# Editing a minibinder against a DUF4365 protein

The target is a DUF4365 domain-containing protein from Bacillaceae.

Target sequence: MKTYDFNQVNKVAQAASEEIEEFLWGLPGTMKVVNVEKDRMYQGVDIDLLWYVRSKKDGKIVKKAIEIKGDRYYHTGNYFFETVSNTNKNTPGCFLITESDYIFYYFVDQKELHIIPTVETRQWFLENQTRFSESKTSTSSANGLLYASLGRKVPIRVVRANCNIPIIDIKPYI

Starting binder: DEEEEELIEELRRLAKEFRRLKRERYENGGDDDDDDDDLIKLIYKFYYAVKMLDVDASPEERKEAYRELIEIYRELIEILQ

This is the structural model for those sequences.
């Protein structure tokens, strides 16, 4: 079981949020970005950002709901799709319950963004998840274990062979 | 590639300046320039240039895309001034 430090997990999440928000604001088509991470209503549906952007199809402004997942383990070649966020409470993982249009899966050290279409990818995962082993992770502080999570490590190349997931190097924009 | 790194650094500088101007204008209740024909054309040029930065792009294709993006951001900054 892999154990993570709570402060480091928070630093990764904060960096991902800040960098993605900066990236979106810098896109010519962006009208605005609203950070809703601290809004209780959006916390309940696991949405971090509302991105208002001009559609290239008809030029109208559309709203895209975004959940941000920061990750530092690029070289494993996997996404980690969390299915239980707290094993003590049996709380469903954010990948399973988010009402976002996209999961922005961001490898913070590489500044590489994977734009995961939520509904399409979740459906594929639910139909195929038993092919990938379940992994338990824990998050701890100096005072001991805070919680444990369950998820499945799924090879990026396998997911992308079945789902349309654009990859963007955002380094030039931030 | 040294040239590519220089292009990326210039692009970062321009993207940061554009972001700063855009947010400042939004915070001040600025004009809705979204209907400007010149802005709309630059948005489409941006999407085309970004498409050239595919994972399969050659180094020369990437550098050409970065040069195009740099020009696009320079024009965008002029619109916002």
């Amino acid at each position: 079981m892999k154990t993570y430090d709570f402060n480091q997990v928070n630093k990764v999440a904060q960096a991902a949020s800040e960098e993605i928000e900066e990236f979106l604001w810098g896109l010519p088509g962006t009208m605005k970005v609203v950070n809703v991470e601290k809004d209780r209503m959006y916390q309940g549906v696991d949405i971090d950002l509302l991105w208002y952007v001009r559609s290239k199809k008809d030029g109208k402004i559309v709203k895209k709901a975004i959940e941000i997942k920061g990750d530092r383990y690029y070289h494993t070649g996997n996404y980690f799709f969390e299915t239980v966020s707290n094993t003590n409470k049996n709380t469903p993982g954010c990948f399973l319950i988010t009402e976002s249009d996209y999961i922005f899966y961001y490898f913070v050290d590489q500044k590489e963004l994977h734009i995961i279409p939520t509904v399409e990818t979740r459906q594929w995962f639910l139909e195929n998840q038993t092919r990938f082993s379940e992994s338990k992770t824990s998050t701890s502080s100096a005072n001991g274990l805070l919680y444990a999570s369950l998820g499945r490590k799924v090879p990026i190349r396998v997911v992308r062979a079945n789902c349309n997931i654009p990859i963007i190097d955002i380094k030039p924009y931030i | 590639d040294e040239e590519e790194e220089e292009l990326i650094e210039e692009l970062r500088r321009l993207a940061k300046e554009f972001r700063r101007l855009k947010r400042e204008r939004y915070e001040n209740g600025g004009d809705d320039d979204d209907d400007d024909d010149d802005l709309i054309k630059l948005i489409y040029k941006f999407y085309y240039a970004v498409k050239m930065l595919d994972v399969d792009a050659s180094p020369e294709e990437r550098k050409e895309a970065y040069r195009e993006l740099i020009e696009i951001y320079r024009e965008l900054i002029e619109i916002l001034q």

Every structure and binding outcome here is a prediction from a modeled interface, not a measurement.

## 1. I8→E + L11→I + Y26→R

On the binder's first helix, I8 and L11 rested against target P172, while Y26 lay on target W25 and K32. The combination was predicted to be severely damaging. No reliable pose emerged. Adding charge at hydrophobic contacts may have hurt, but no edit was isolated.

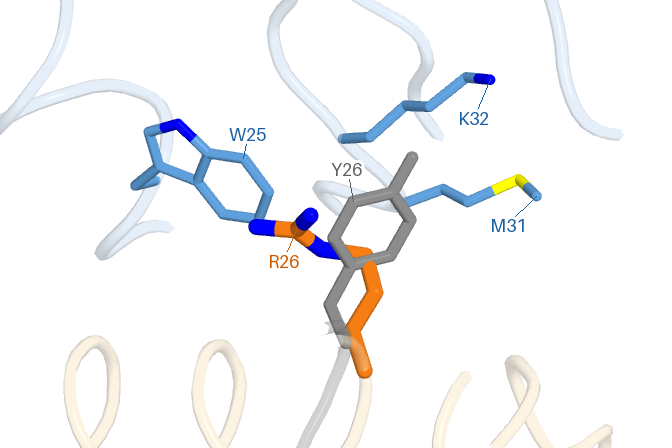
Y26→R overlaid on the earlier pose near target W25 and K32, with the old side chain gray, the new one orange and target residues blue. Here and below, any dashes link polar atoms that lie close in one sampled model; the description keeps to bonds found in a majority of the models.

## 2. R19→F + K22→R + L53→I

Binder R19 lay across target E22, W25 and G26 and hydrogen-bonded to the Y173 backbone. Binder K22 bonded to the target backbone at W25, L27 and T30, while loop residue L53 only grazed target Y173. These edits were computed to be highly unfavorable. The model could not place the binder confidently, leaving the cause unresolved.

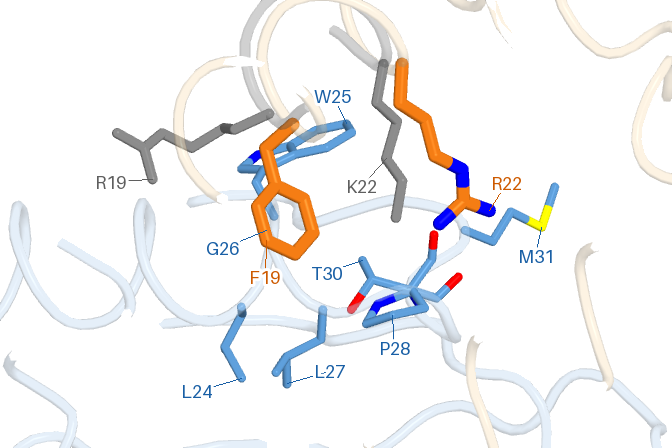
R19→F + K22→R overlaid on the earlier pose near target W25, L27 and T30.

## 3. Y47→F

Y47, on the binder's second helix, leaned on target K56. Removing its hydroxyl was predicted to be tolerated, with no real gain. Phenylalanine kept the contact, suggesting that the ring sufficed here.

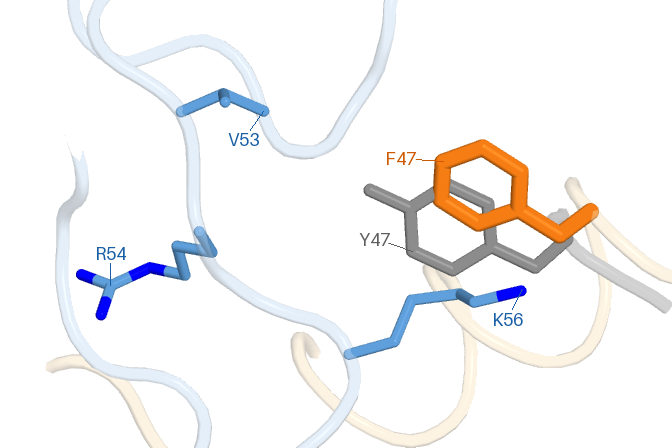
Y47→F beside target V53, R54 and K56.

## 4. Y73→W

From the binder's third helix, Y73 hydrogen-bonded to the backbone of target G26 and packed against Y173. Tryptophan was computed to be strongly unfavorable. It still touched Y173, but the G26 bond vanished, as did binder I8's contact and R12's backbone bond with target P172. The bulkier ring probably could not reproduce tyrosine's bonding geometry.

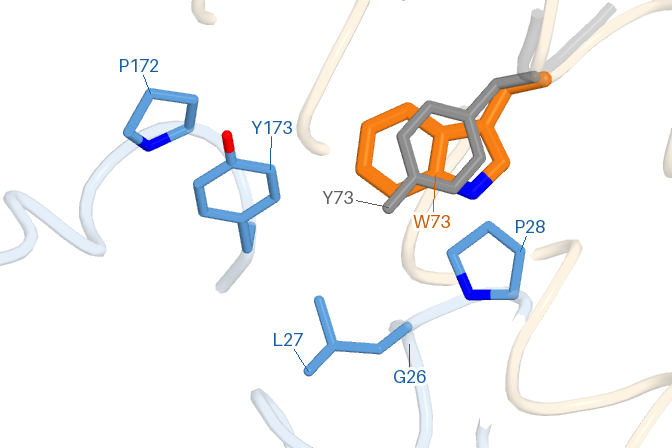
Y73→W among target G26, P28 and Y173.

## 5. K16→R + Y44→W + F46→Y

Binder K16 brushed target I174, Y44 packed against target K56 and bonded to its backbone, and F46 nestled among target L27, P28 and Y173. Together, the edits were predicted to be damaging. Binder W44 lost the backbone bond, while Y46 gained a hydrogen bond to target Y173 but left L27. Either loss could have outweighed the gain.

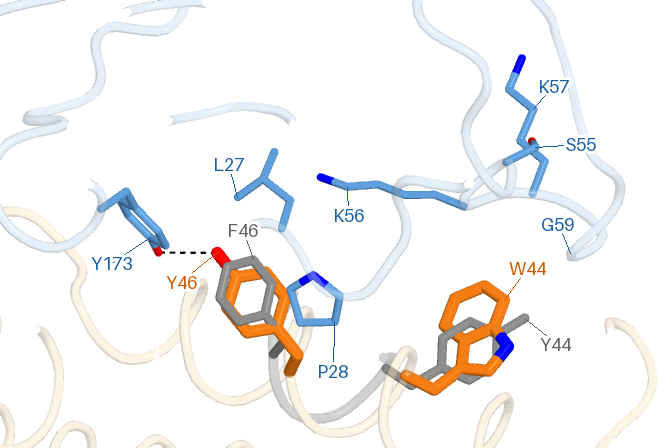
F46→Y + Y44→W near target P28, K56 and Y173.

## 6. L11→K

Binder L11 made a hydrophobic contact with target P172. Lysine there was computed to be unfavorable. It bonded to the target backbone at P172 and I174, but the pose shifted and binder I8 and R12 lost their hold on P172. The new bonds apparently did not repay the disrupted packing.

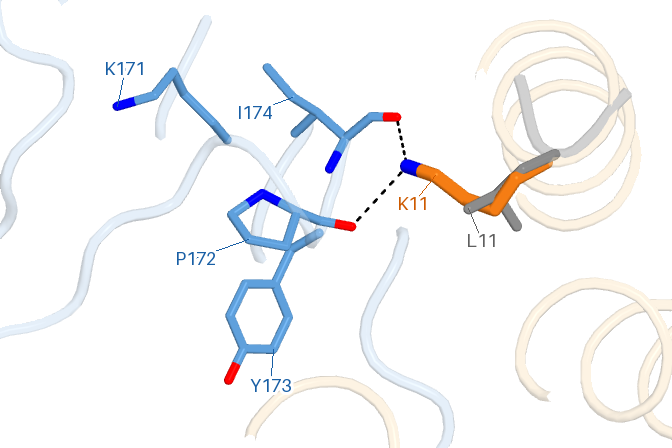
L11→K near target P172 and I174, with the old binder overlaid on the new pose.

## 7. A15→F + K22→E + L76→V

Binder A15 touched target Y173, K22 bonded to the backbone of the target's W25–T30 stretch, and L76 sat against target P28. This set was predicted to be tolerated, leaving the design about level. Glutamate lost lysine's hydrogen bonds but stayed on W25, and valine scarcely reached P28. Phenylalanine spread onto target E22 and G26, perhaps compensating.

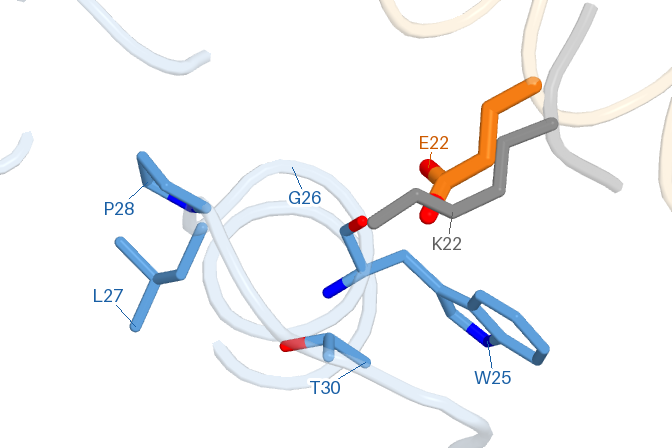
K22→E beside target W25, L27 and T30.

## 8. Y26→F

Binder Y26 covered target W25 and K32. The swap was computed to be neutral. Phenylalanine preserved the packing, so the hydroxyl seemed dispensable.

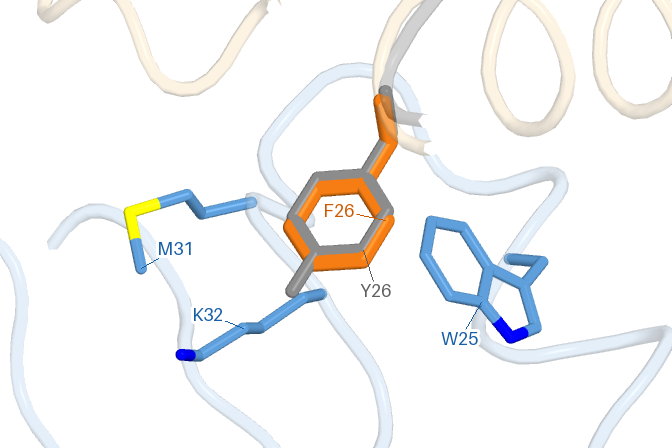
Y26→F beside target W25, M31 and K32.

## 9. Y73→L

Binder Y73 offered a ring to target Y173 and a hydrogen bond to G26. Replacing it with leucine was predicted to be very damaging. No dependable pose remained. Alongside the tryptophan result, this suggested that the site needed tyrosine's shape and hydroxyl rather than just hydrophobic bulk.

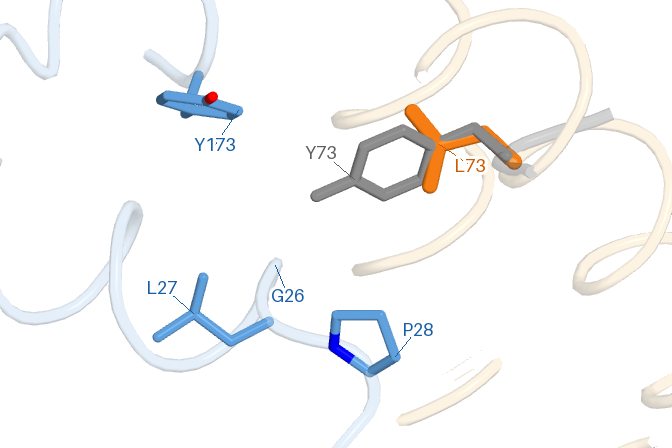
Y73→L near target G26, P28 and Y173.

## 10. A15→V + D34→N + F46→L

Binder A15 and F46 both met target Y173, with F46 also touching L27 and P28. Loop residue D34 formed a salt bridge and a backbone hydrogen bond with target R54. The result was computed to be markedly unfavorable. Valine retained Y173, but uncharged asparagine let go of R54 and leucine kept only P28. Lost charge pairing and thinner packing may both have contributed.

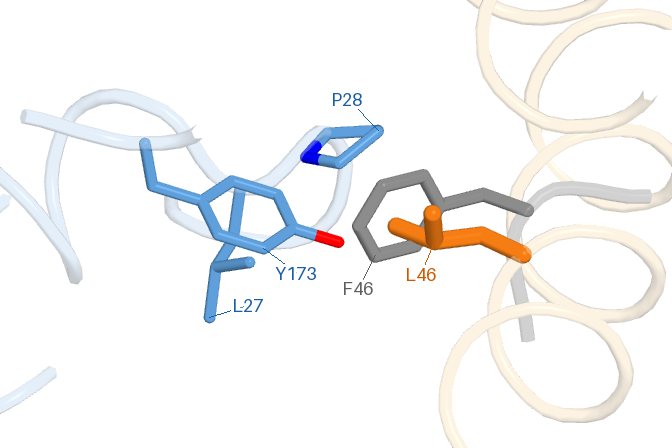
F46→L near target L27, P28 and Y173.

## 11. K22→Q

Binder K22 lay against target W25 and donated hydrogen bonds to the backbone at W25, L27 and T30. Glutamine was predicted to be advantageous, and this became the best design so far, the base for further edits.

Glutamine kept the W25 and L27 bonds and packed against T30. Elsewhere, binder Y47 traded target K56 for a bond to the P28 backbone, and binder V55 reached target I167. A neutral amide may satisfy backbone carbonyls without the cost of partly burying a charge.

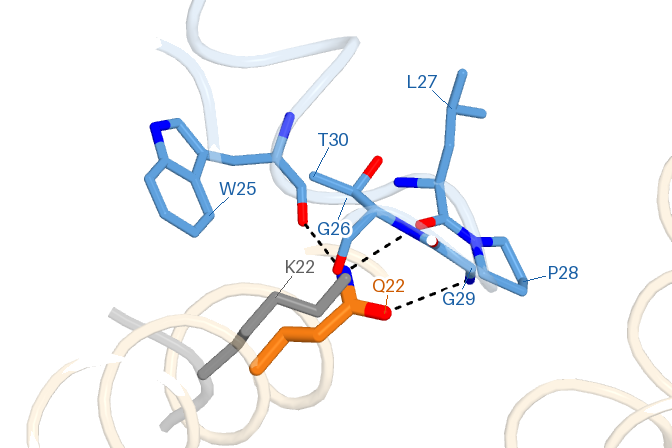
K22→Q beside target W25, L27 and T30.

## 12. Q22→A

The binder's new Q22 bonded to the backbone of target W25 and L27. Trimming it to alanine was computed to be sharply unfavorable. The bonds disappeared and only a faint touch on W25 survived. Since glutamate had been tolerated without those bonds, albeit alongside other edits, lost packing probably mattered too.

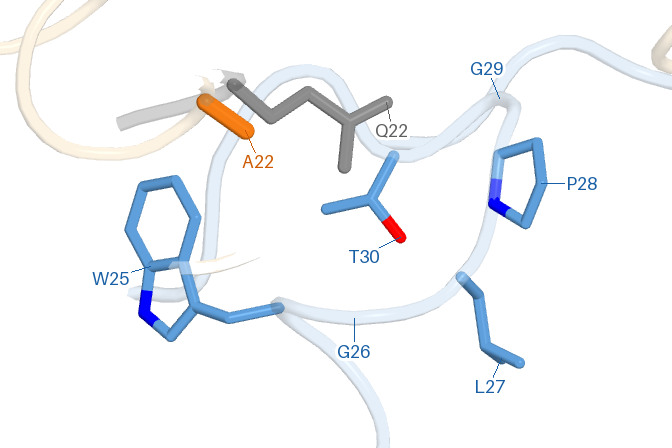
Q22→A near target W25, L27 and T30.

## 13. R19→V + Y26→E + L76→Y

Binder R19 now formed a salt bridge with target E22 besides its earlier contacts. Binder Y26 rested on target W25 and K32, and L76 on target P28. Changing all three was predicted to be deeply damaging. The complex had no convincing pose. Losing the ring over W25 was one plausible cause, and crowding P28 another.

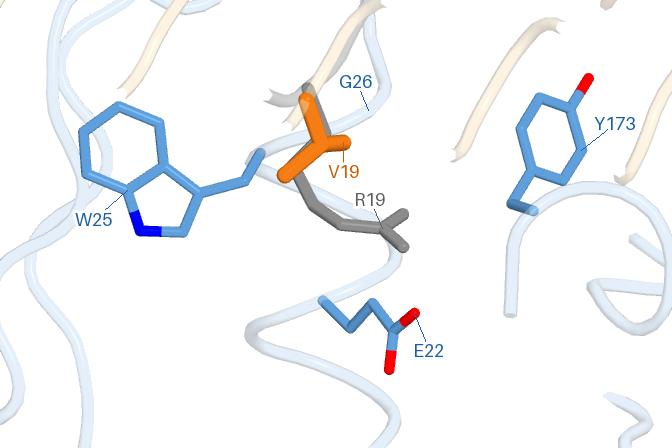
R19→V near target E22, W25 and Y173.

## 14. R19→A

Binder R19 spanned target E22, W25, G26 and Y173. Alanine was predicted to be tolerated, performing about as well as the best design so far, which kept its arginine. Alanine touched only W25, but binder R23 picked up a salt bridge with target E22, possibly covering the loss. A well-connected residue need not be essential.

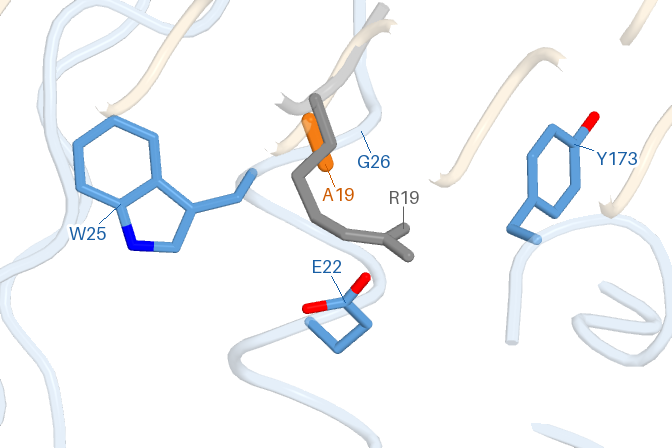
R19→A near target E22, W25 and Y173.

## 15. L11→Q + Y26→K + V55→N

Binder L11 packed against target P172 and Y173, Y26 against target W25 and K32, and loop residue V55 against target I167. The trio was computed to be very unfavorable. No trustworthy pose was found. Each edit made a packing residue more polar, which likely weakened the predicted interface, though their shares could not be separated.

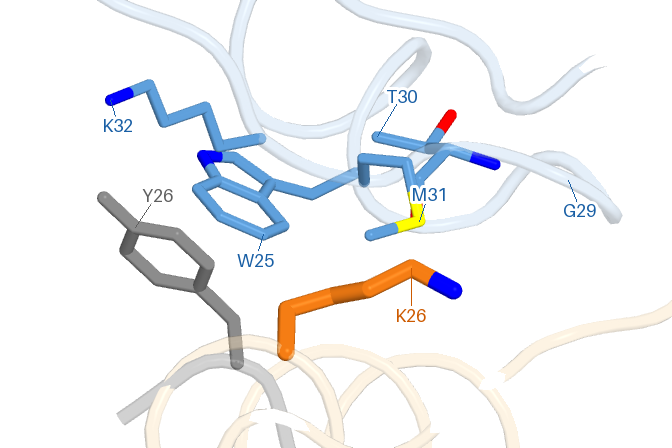
Y26→K near target W25, M31 and K32.

## 16. D34→E + I43→A + Y66→I

Binder D34 paired with target R54, I43 covered target P28 and G29, and Y66 met target P172. These changes were predicted to be heavily damaging. Glutamate had a backbone hydrogen bond to R54 in place of the salt bridge, alanine kept only P28, and isoleucine made no lasting target contact. Several losses probably added up.

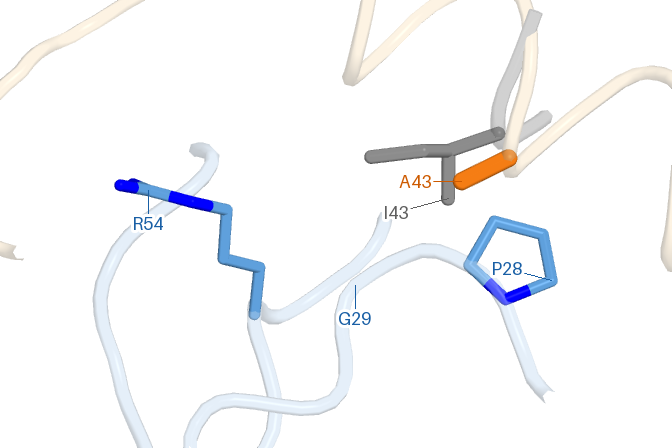
I43→A near target P28, G29 and R54.

## 17. L39→I + K51→F + D54→A

L39 and K51 sat on the binder's second helix and D54 in the following loop, none in steady contact with the target. The combination was computed to be favorable and became the best design so far.

Binder F51 packed against target I115 and I168, while I39 and A54 stayed off the interface. Binder V50 gained contact with target Y173 as F46 lost it. Covering new hydrophobic surface was the likeliest explanation, although K51→F was never tried alone.

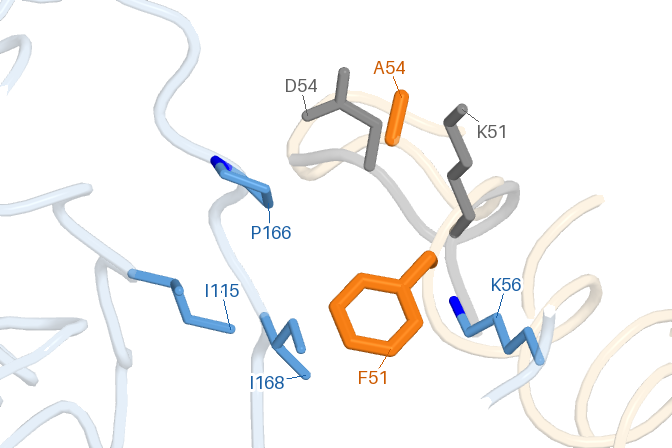
K51→F + D54→A near target I115, P166 and I168.

## What this target wants

The overall best was design 17, carrying K22→Q + L39→I + K51→F + D54→A. It had a confidently modeled interface and was predicted to bind better than the start.

Final binder: DEEEEELIEELRRLAKEFRRLQRERYENGGDDDDDDDDIIKLIYKFYYAVFMLAVDASPEERKEAYRELIEIYRELIEILQ

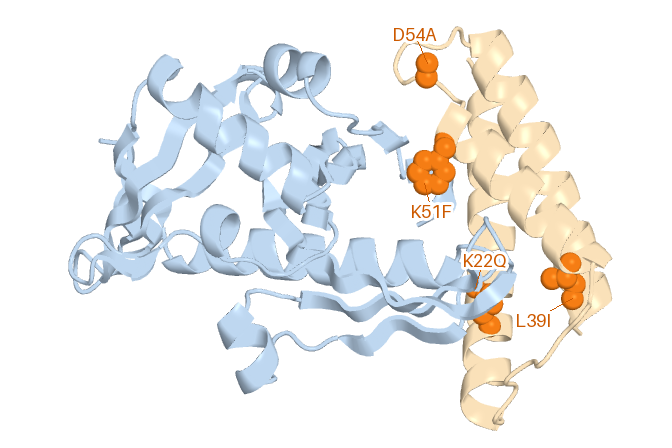
The final complex, with the target pale blue, the binder pale orange and the changed side chains as orange spheres.

The predictions favor hydrogen bonds to the target's exposed backbone, surrounded by hydrophobic packing. The clearest preferences are tyrosine at binder position 73, bonding to target G26, and glutamine at 22, bonding to target W25 and L27.

Around these, they favor leucine at binder 11 against target P172 and an aromatic ring at 26 over target W25. Evidence from combined edits also supports keeping binder I8 and Y66 on target P172, I43 and F46 on target P28, and Y44 on target K56, and adding F51 against target I115 and I168. Binder position 19 accepted alanine, and 47 accepted phenylalanine before Q22 was introduced.

The predictions argue against replacing binder Y73, shrinking Q22 to alanine or putting lysine at 11. Charged residues at binder 26 also look risky, though they were only tried alongside other edits.